# Minibinder design review: a UbiC transcription regulator-associated domain

The target was a UbiC transcription regulator-associated domain-containing protein from Micromonospora.

Target sequence: MGQPRWNTTSDRYLSPTVGDAWAAEAAASGQRGTQRILDATTLPAPDDIAQMLGLPAGASVVRRRRLILADDQPVELATSYWAASLADLTVLGDPQKIPGGTARFLAELGYHPVEVREDLTARMSTTEEEMVLQGRVPQLVQSEPVLVLTRIQLDESGQPFQVDVNVMREGQHTRYVRQAG

Starting binder sequence: SEKLEFLQEQAQKIQELLARAKERFEEFKKSGGSEPEFDKFLEELLKEIAEELLKIQEELEKKGFSKETIDKFMLDLMIEVIKFVFELEEEFQ

A model of the two together, with the target as the first chain:
């Protein structure tokens, strides 16, 4: 008996051989996909991030935040985290675009996801998220609904090596396909 | 051109506002401010920045810039503001 097979529109972001995965996804919808790097820095991990990465409380992580755009309109705030022991002093902590993408860089270091966990939730945007996602400052607060995708990538040893927290504007979607029967 | 110079003048207003905000943040740090006090500092700062950005957008509209140009210019300014806020949060930690 075979397991149900799942695939998602997010799968291309895991591939080391797909170049700019966002540009490819946007182009499939007839849009021009771009991104802006907001920051890349090393900091003590938030408690929930430390737990998801399997790190001691207060362990250092590299955090990389990007604004994702479709036809020059912000559509997602994407935040990625890695243990500093893995990512410190690498291109992951450099606020420049990474040629070939982060999946390719990590694969070259031997990190391949064999398990991916995704939690999708909905909530209203925070003030900071609204500033980022509006592309201009509204007069402080019209929250909008957002989808929040939290993704954990685990390697062959079951060790988590990357956590993503992606806050997606209303109108964005993630499609899951499951074979029935 | 006159339109390019006008855009540069508007961008300078934000740069000066952020520079003054940085000075106020340094004074806040010297006072040993708490996390709730930092949150309030940020809230007040963001309101001030939002008011200036709205004025800039209105001036661009009055000057006859296209919606496309205004949207791109305002996005660029907003990204500078976002980067500045992220910088303050990092330094406060």

All structures and binding changes here were computed from predicted interfaces, not measured.

## Binder helix 3 and its surroundings

Predicted affinity after L to I at position 75 and F to L at position 86 of the binder turned out far lower. The model could not place this design confidently. L75 had only grazed the target, but F86 had rested against target L38, D39, R65 and E128, so losing the ring was the likelier cause. The starting design remained the incumbent, or best so far.

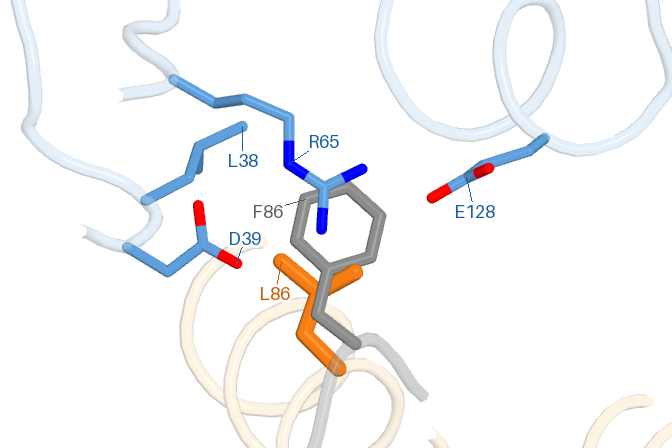
F to L at position 86 beside target L38, D39, R65 and E128, with the old side chain gray, the new one orange and target residues blue. In every panel, a dashed line is a polar contact in that particular model; only those that persist from model to model count as bonds in the text.

Model output for Q to W at position 57 and D to K at position 71: severely impaired binding. Again no reliable pose emerged. Neither original residue had touched the target consistently, so the contacts offered no explanation.

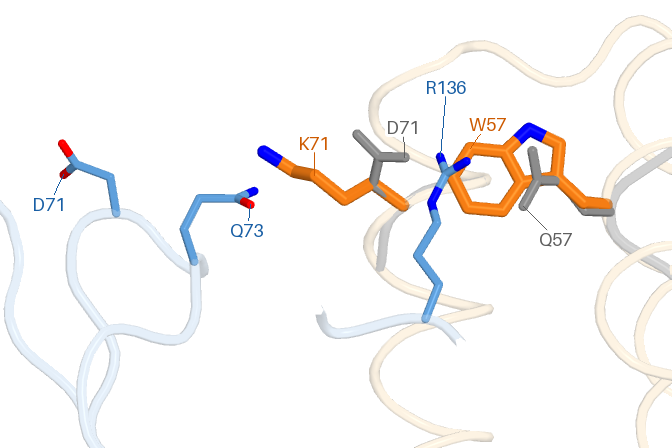
Q to W at position 57 and D to K at position 71, overlaid on the earlier pose near target D71, Q73 and R136.

## Around target L38 and E128

Bottom line on K to Q at position 83 and E to R at position 89: improved predicted binding. K83 had leaned on target L38, whereas Q83 hydrogen-bonded to its backbone. E89 had put a negative charge beside target E128, and R89 replaced that repulsion with a salt bridge. The pose shifted, and either edit could have helped. This design became the incumbent.

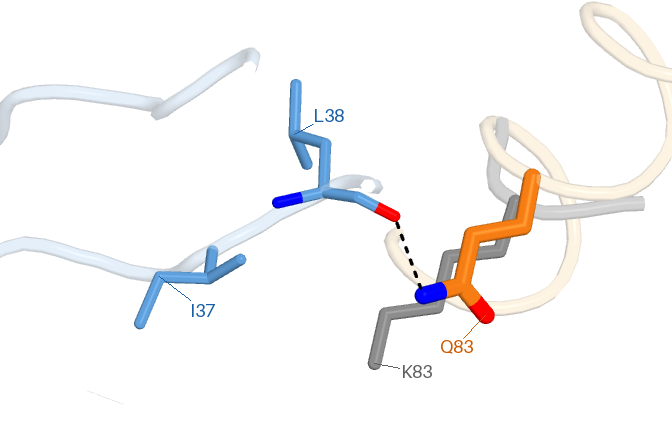
K to Q at position 83, with target I37 and L38.

Computed affinity following Q to N at position 83 and F to D at position 86 fell sharply. In a shifted pose, the shorter N83 lost the backbone hydrogen bond. D86 formed salt bridges with target R63 and R65, but sat near the like-charged target D39 and gave up the ring's contacts with target L38 and V132. The new charge pairs apparently could not cover those losses.

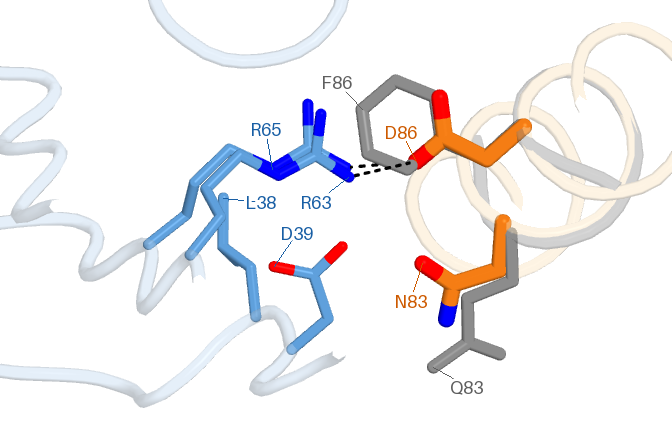
F to D at position 86 and Q to N at position 83, with the old binder overlaid on the new pose, near target L38, D39, R63 and R65.

## Between the target's strands and its M131 helix

For L to F at position 46, L to F at position 75 and E to F at position 90, the model reported impaired binding. The binder moved, F46 met target M131, V137 and P138, and F75 reached target L67, P74, Q134 and G135. However, F90 only brushed the surface where E90 had paired with target R63 and R65, and binder M78 lost target M131. The added rings seemed a poor exchange.

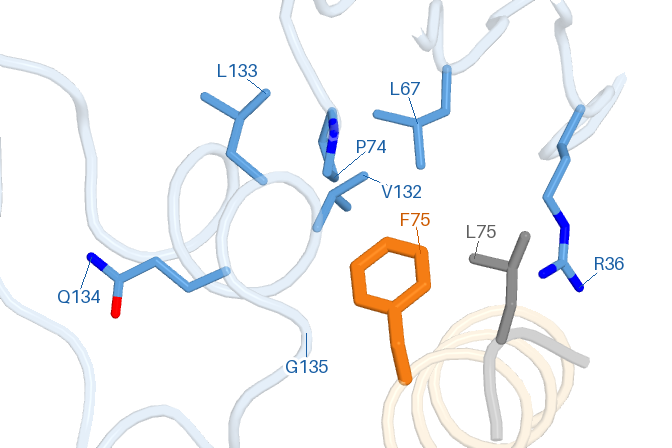
L to F at position 75, among target R36, L67, P74 and V132 through G135.

The verdict on M to N at position 78, I to V at position 82 and F to W at position 86 was better predicted binding. M78 had lain along the loop after target M131. N78 instead hydrogen-bonded to the backbone of target M131, G135 and R136, a good use for a small amide. As the pose adjusted, V82 kept target M131 and V132 and traded L38 for E128, while the larger W86 kept target L38 and R65 and reached L77. No edit could be credited alone, and all three entered the incumbent.

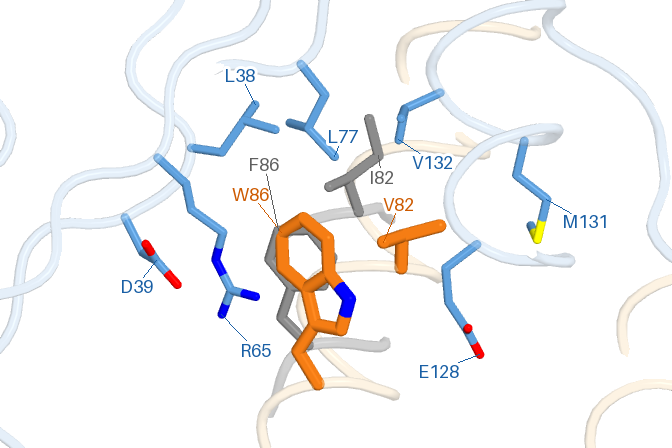
F to W at position 86 and I to V at position 82, with target L38, D39, R65, L77, E128, M131 and V132.

## The target's G135 to V137 loop and the opposite strands

Modelled affinity after A to H at position 50 and N to E at position 78 came out far lower. H50 left target P138 and Q139 for R136, V137 and L140, hydrogen-bonding to the V137 backbone. E78 gained a salt bridge with target R136 but lost the backbone bonds to M131 and G135. Binder L53 and L54 came away from target V137, suggesting that the larger side chains displaced helix 2.

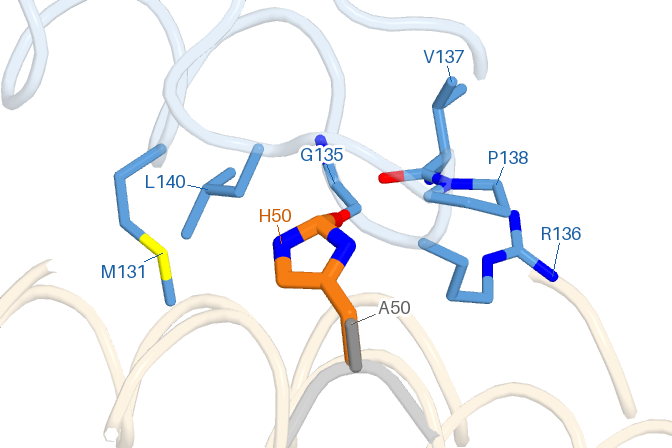
A to H at position 50, with the old binder overlaid on the new pose, beside target M131, G135 through P138 and L140.

Model output for L to Y at position 75, V to M at position 81 and W to Y at position 86: greatly weakened binding. No dependable pose was found. L75 had contacted target P74 and V132, V81 target M131, and W86 target L38, R65 and L77. Crowding at the first two sites or poorer coverage at the third was plausible, but could not be checked.

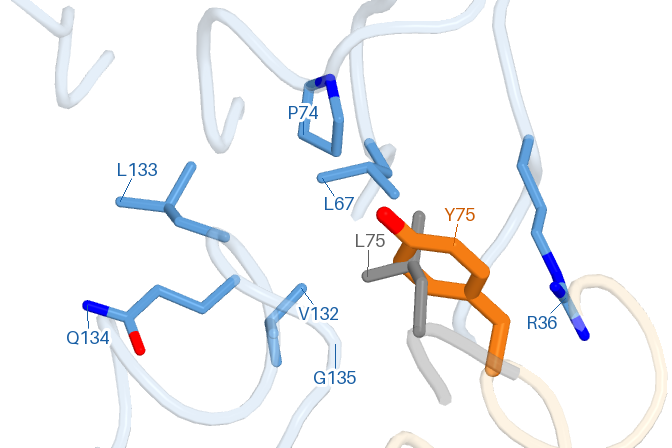
L to Y at position 75, among target R36, L67, P74 and V132 through G135.

Bottom line on V to I at position 82 and V to N at position 85: poorer predicted binding. I82 kept target E128 and V132 but lost M131, while N85 added a hydrogen bond to target E128, which V85 had simply touched. New salt bridges to target R136 appeared elsewhere, but binder A50 lost target P138 and Q139. Close fit may have mattered more than the extra polar contacts.

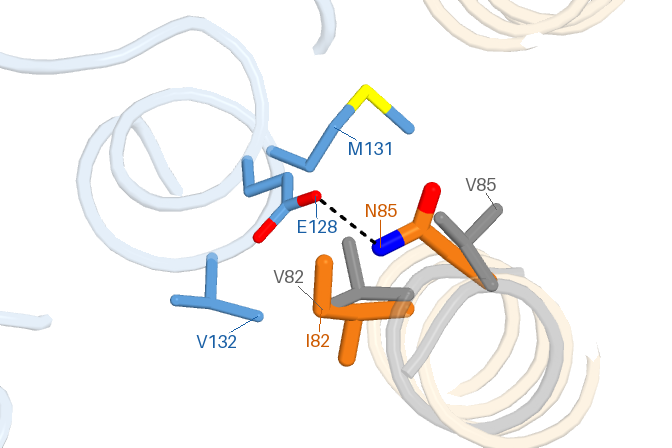
V to I at position 82 and V to N at position 85, against target E128, M131 and V132.

Predicted affinity following D to Q at position 76 and N to V at position 78 dropped steeply. Q76 reduced a salt bridge with target R36 to a neutral hydrogen bond. V78 still touched target M131, G135 and R136, but its side chain could not hydrogen-bond to their backbone. Both losses probably contributed.

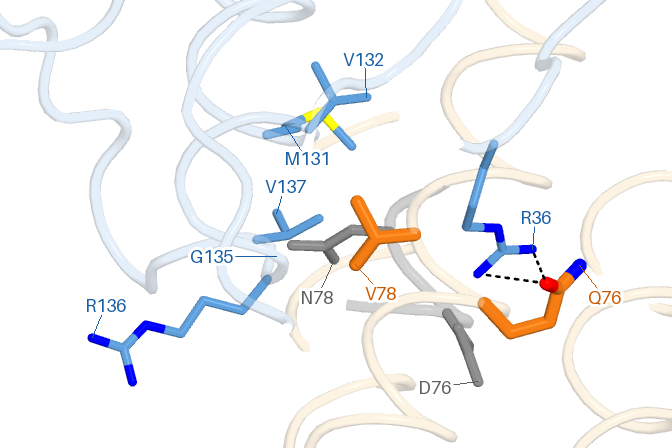
N to V at position 78 and D to Q at position 76, with target R36, M131, V132 and G135 through V137.

## Binder helix 3 from end to end

Given K to P at position 72 and R to W at position 89, the model returned heavily impaired binding. The salt bridges from binder K72 to target D72 and from binder R89 to target E128 vanished, and neither replacement made a lasting contact. Proline, lacking a backbone NH, may also have disturbed the helix.

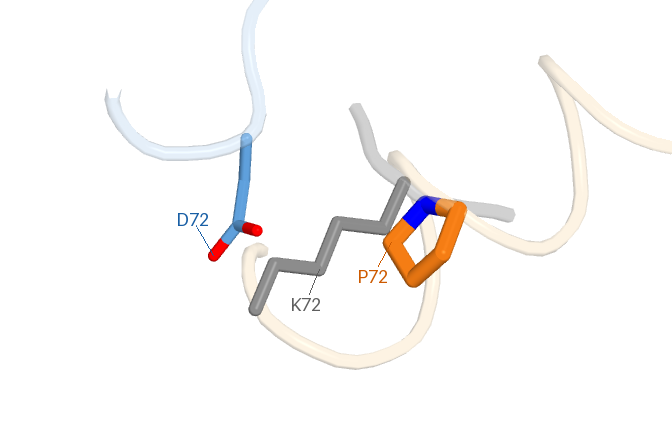
K to P at position 72, beside target D72.

The verdict on L to E at position 75 and N to M at position 78 was much poorer predicted binding. E75 abandoned the nonpolar contacts with target P74 and V132 and only skimmed R36. The restored M78 touched target M131, R136 and V137 without asparagine's backbone bonds, and binder K72 lost its salt bridge. Each edit appeared to put the wrong chemistry at its site.

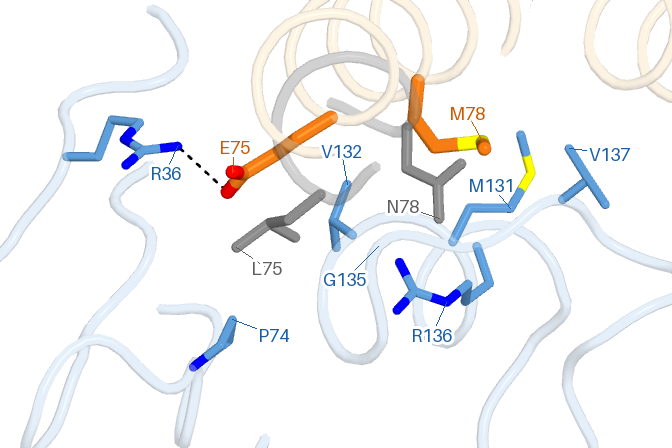
N to M at position 78 and L to E at position 75, with target R36, P74, M131, V132 and G135 through V137.

## Binder helix 2 and the interface rim

Computed affinity after Q to Y at position 57 and E to D at position 90 turned out higher. Q57 had made no consistent contact, whereas Y57 lay against the nonpolar target V137 and L140. D90 kept the salt bridge to target R63, lost the one to R65 and stayed near D39. Binder W86 also gained a hydrogen bond to target E128. Tyrosine looked the likelier contributor, although tryptophan there had fared badly with a different partner edit in the starting design. Both edits joined the incumbent.

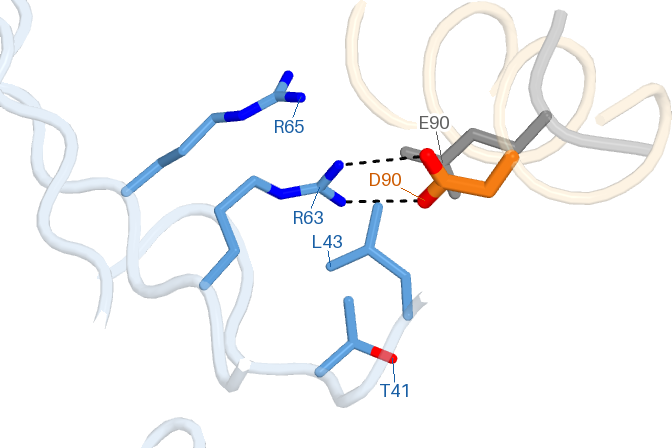
E to D at position 90, with target T41, L43, R63 and R65.

Model output for E to A at position 27 and V to I at position 85: essentially unaltered binding. Position 27, on helix 1, had no regular target contact either way, and I85 touched target E128 as valine had. The incumbent stayed.

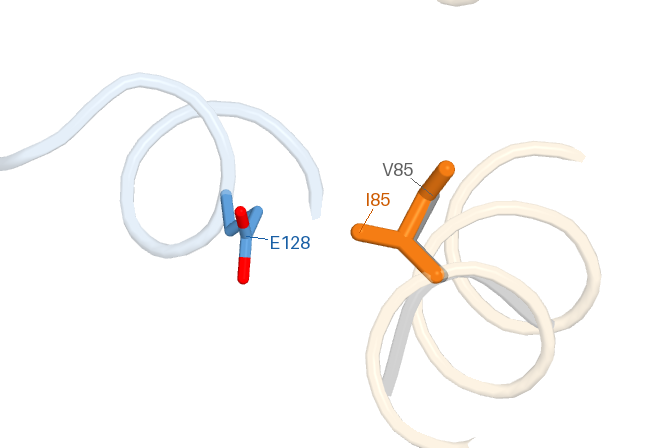
V to I at position 85, beside target E128.

Bottom line on E to K at position 23, E to Q at position 51 and L to A at position 54: predicted binding about the same. Position 23 stayed off the interface, Q51 lost a faint contact with target Q139, and A54 only grazed that residue where L54 had rested on it. These rim contacts seemed to matter little, and the edits were dropped.

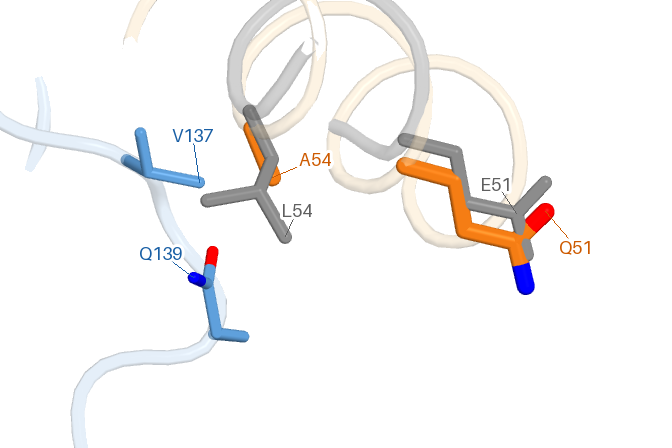
L to A at position 54 and E to Q at position 51, near target V137 and Q139.

Predicted affinity following E to D at position 16 and V to I at position 85 was effectively unchanged. Position 16 made no steady contribution to the interface, I85 now only brushed target E128, and binder L53 picked up target V137. Neither edit was kept.

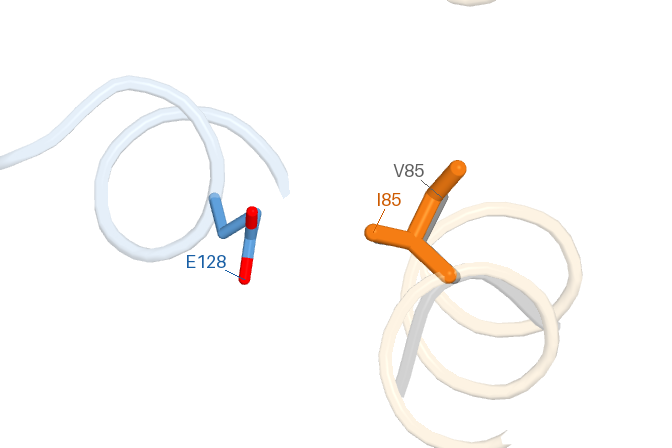
V to I at position 85, next to target E128.

## The whole interface

The best design carried Y57, N78, V82, Q83, W86, R89 and D90 as its changes. It had a confidently modelled interface and was predicted to bind far better than the start.

Final binder sequence: SEKLEFLQEQAQKIQELLARAKERFEEFKKSGGSEPEFDKFLEELLKEIAEELLKIYEELEKKGFSKETIDKFMLDLNIEVVQFVWELRDEFQ

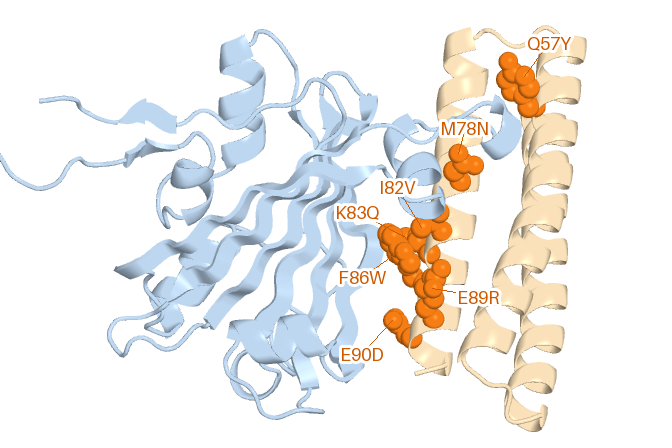
The final complex, with the target pale blue, the binder pale orange and side chains that differ from the start as orange spheres.

The predictions favored an interface carried by binder helix 3, though edits came in groups, so individual preferences remain inferences. Its nonpolar core used tryptophan at 86 against target L38, R65 and L77, compact valines at 81 and 82 by target M131, isoleucine at 79 by target R36 and L38, and leucine at 75 by target P74 and V132. Amides suited the exposed target backbone: asparagine at 78 for M131 and R136, and glutamine at 83 for L38.

Complementary charges bordered that core, with binder D76 facing target R36, binder R89 facing target E128, and an acid at 90 facing target R63. On helix 2, the favored design kept a small alanine at 50 by target P138 and placed tyrosine at 57 over target V137 and L140.

The predictions argued against smaller or acidic residues at 86, replacing L75 or N78, added bulk at 50, proline at 72 and aromatics in place of the charges at 89 and 90. New salt bridges did not rescue designs that gave up close packing or backbone hydrogen bonds.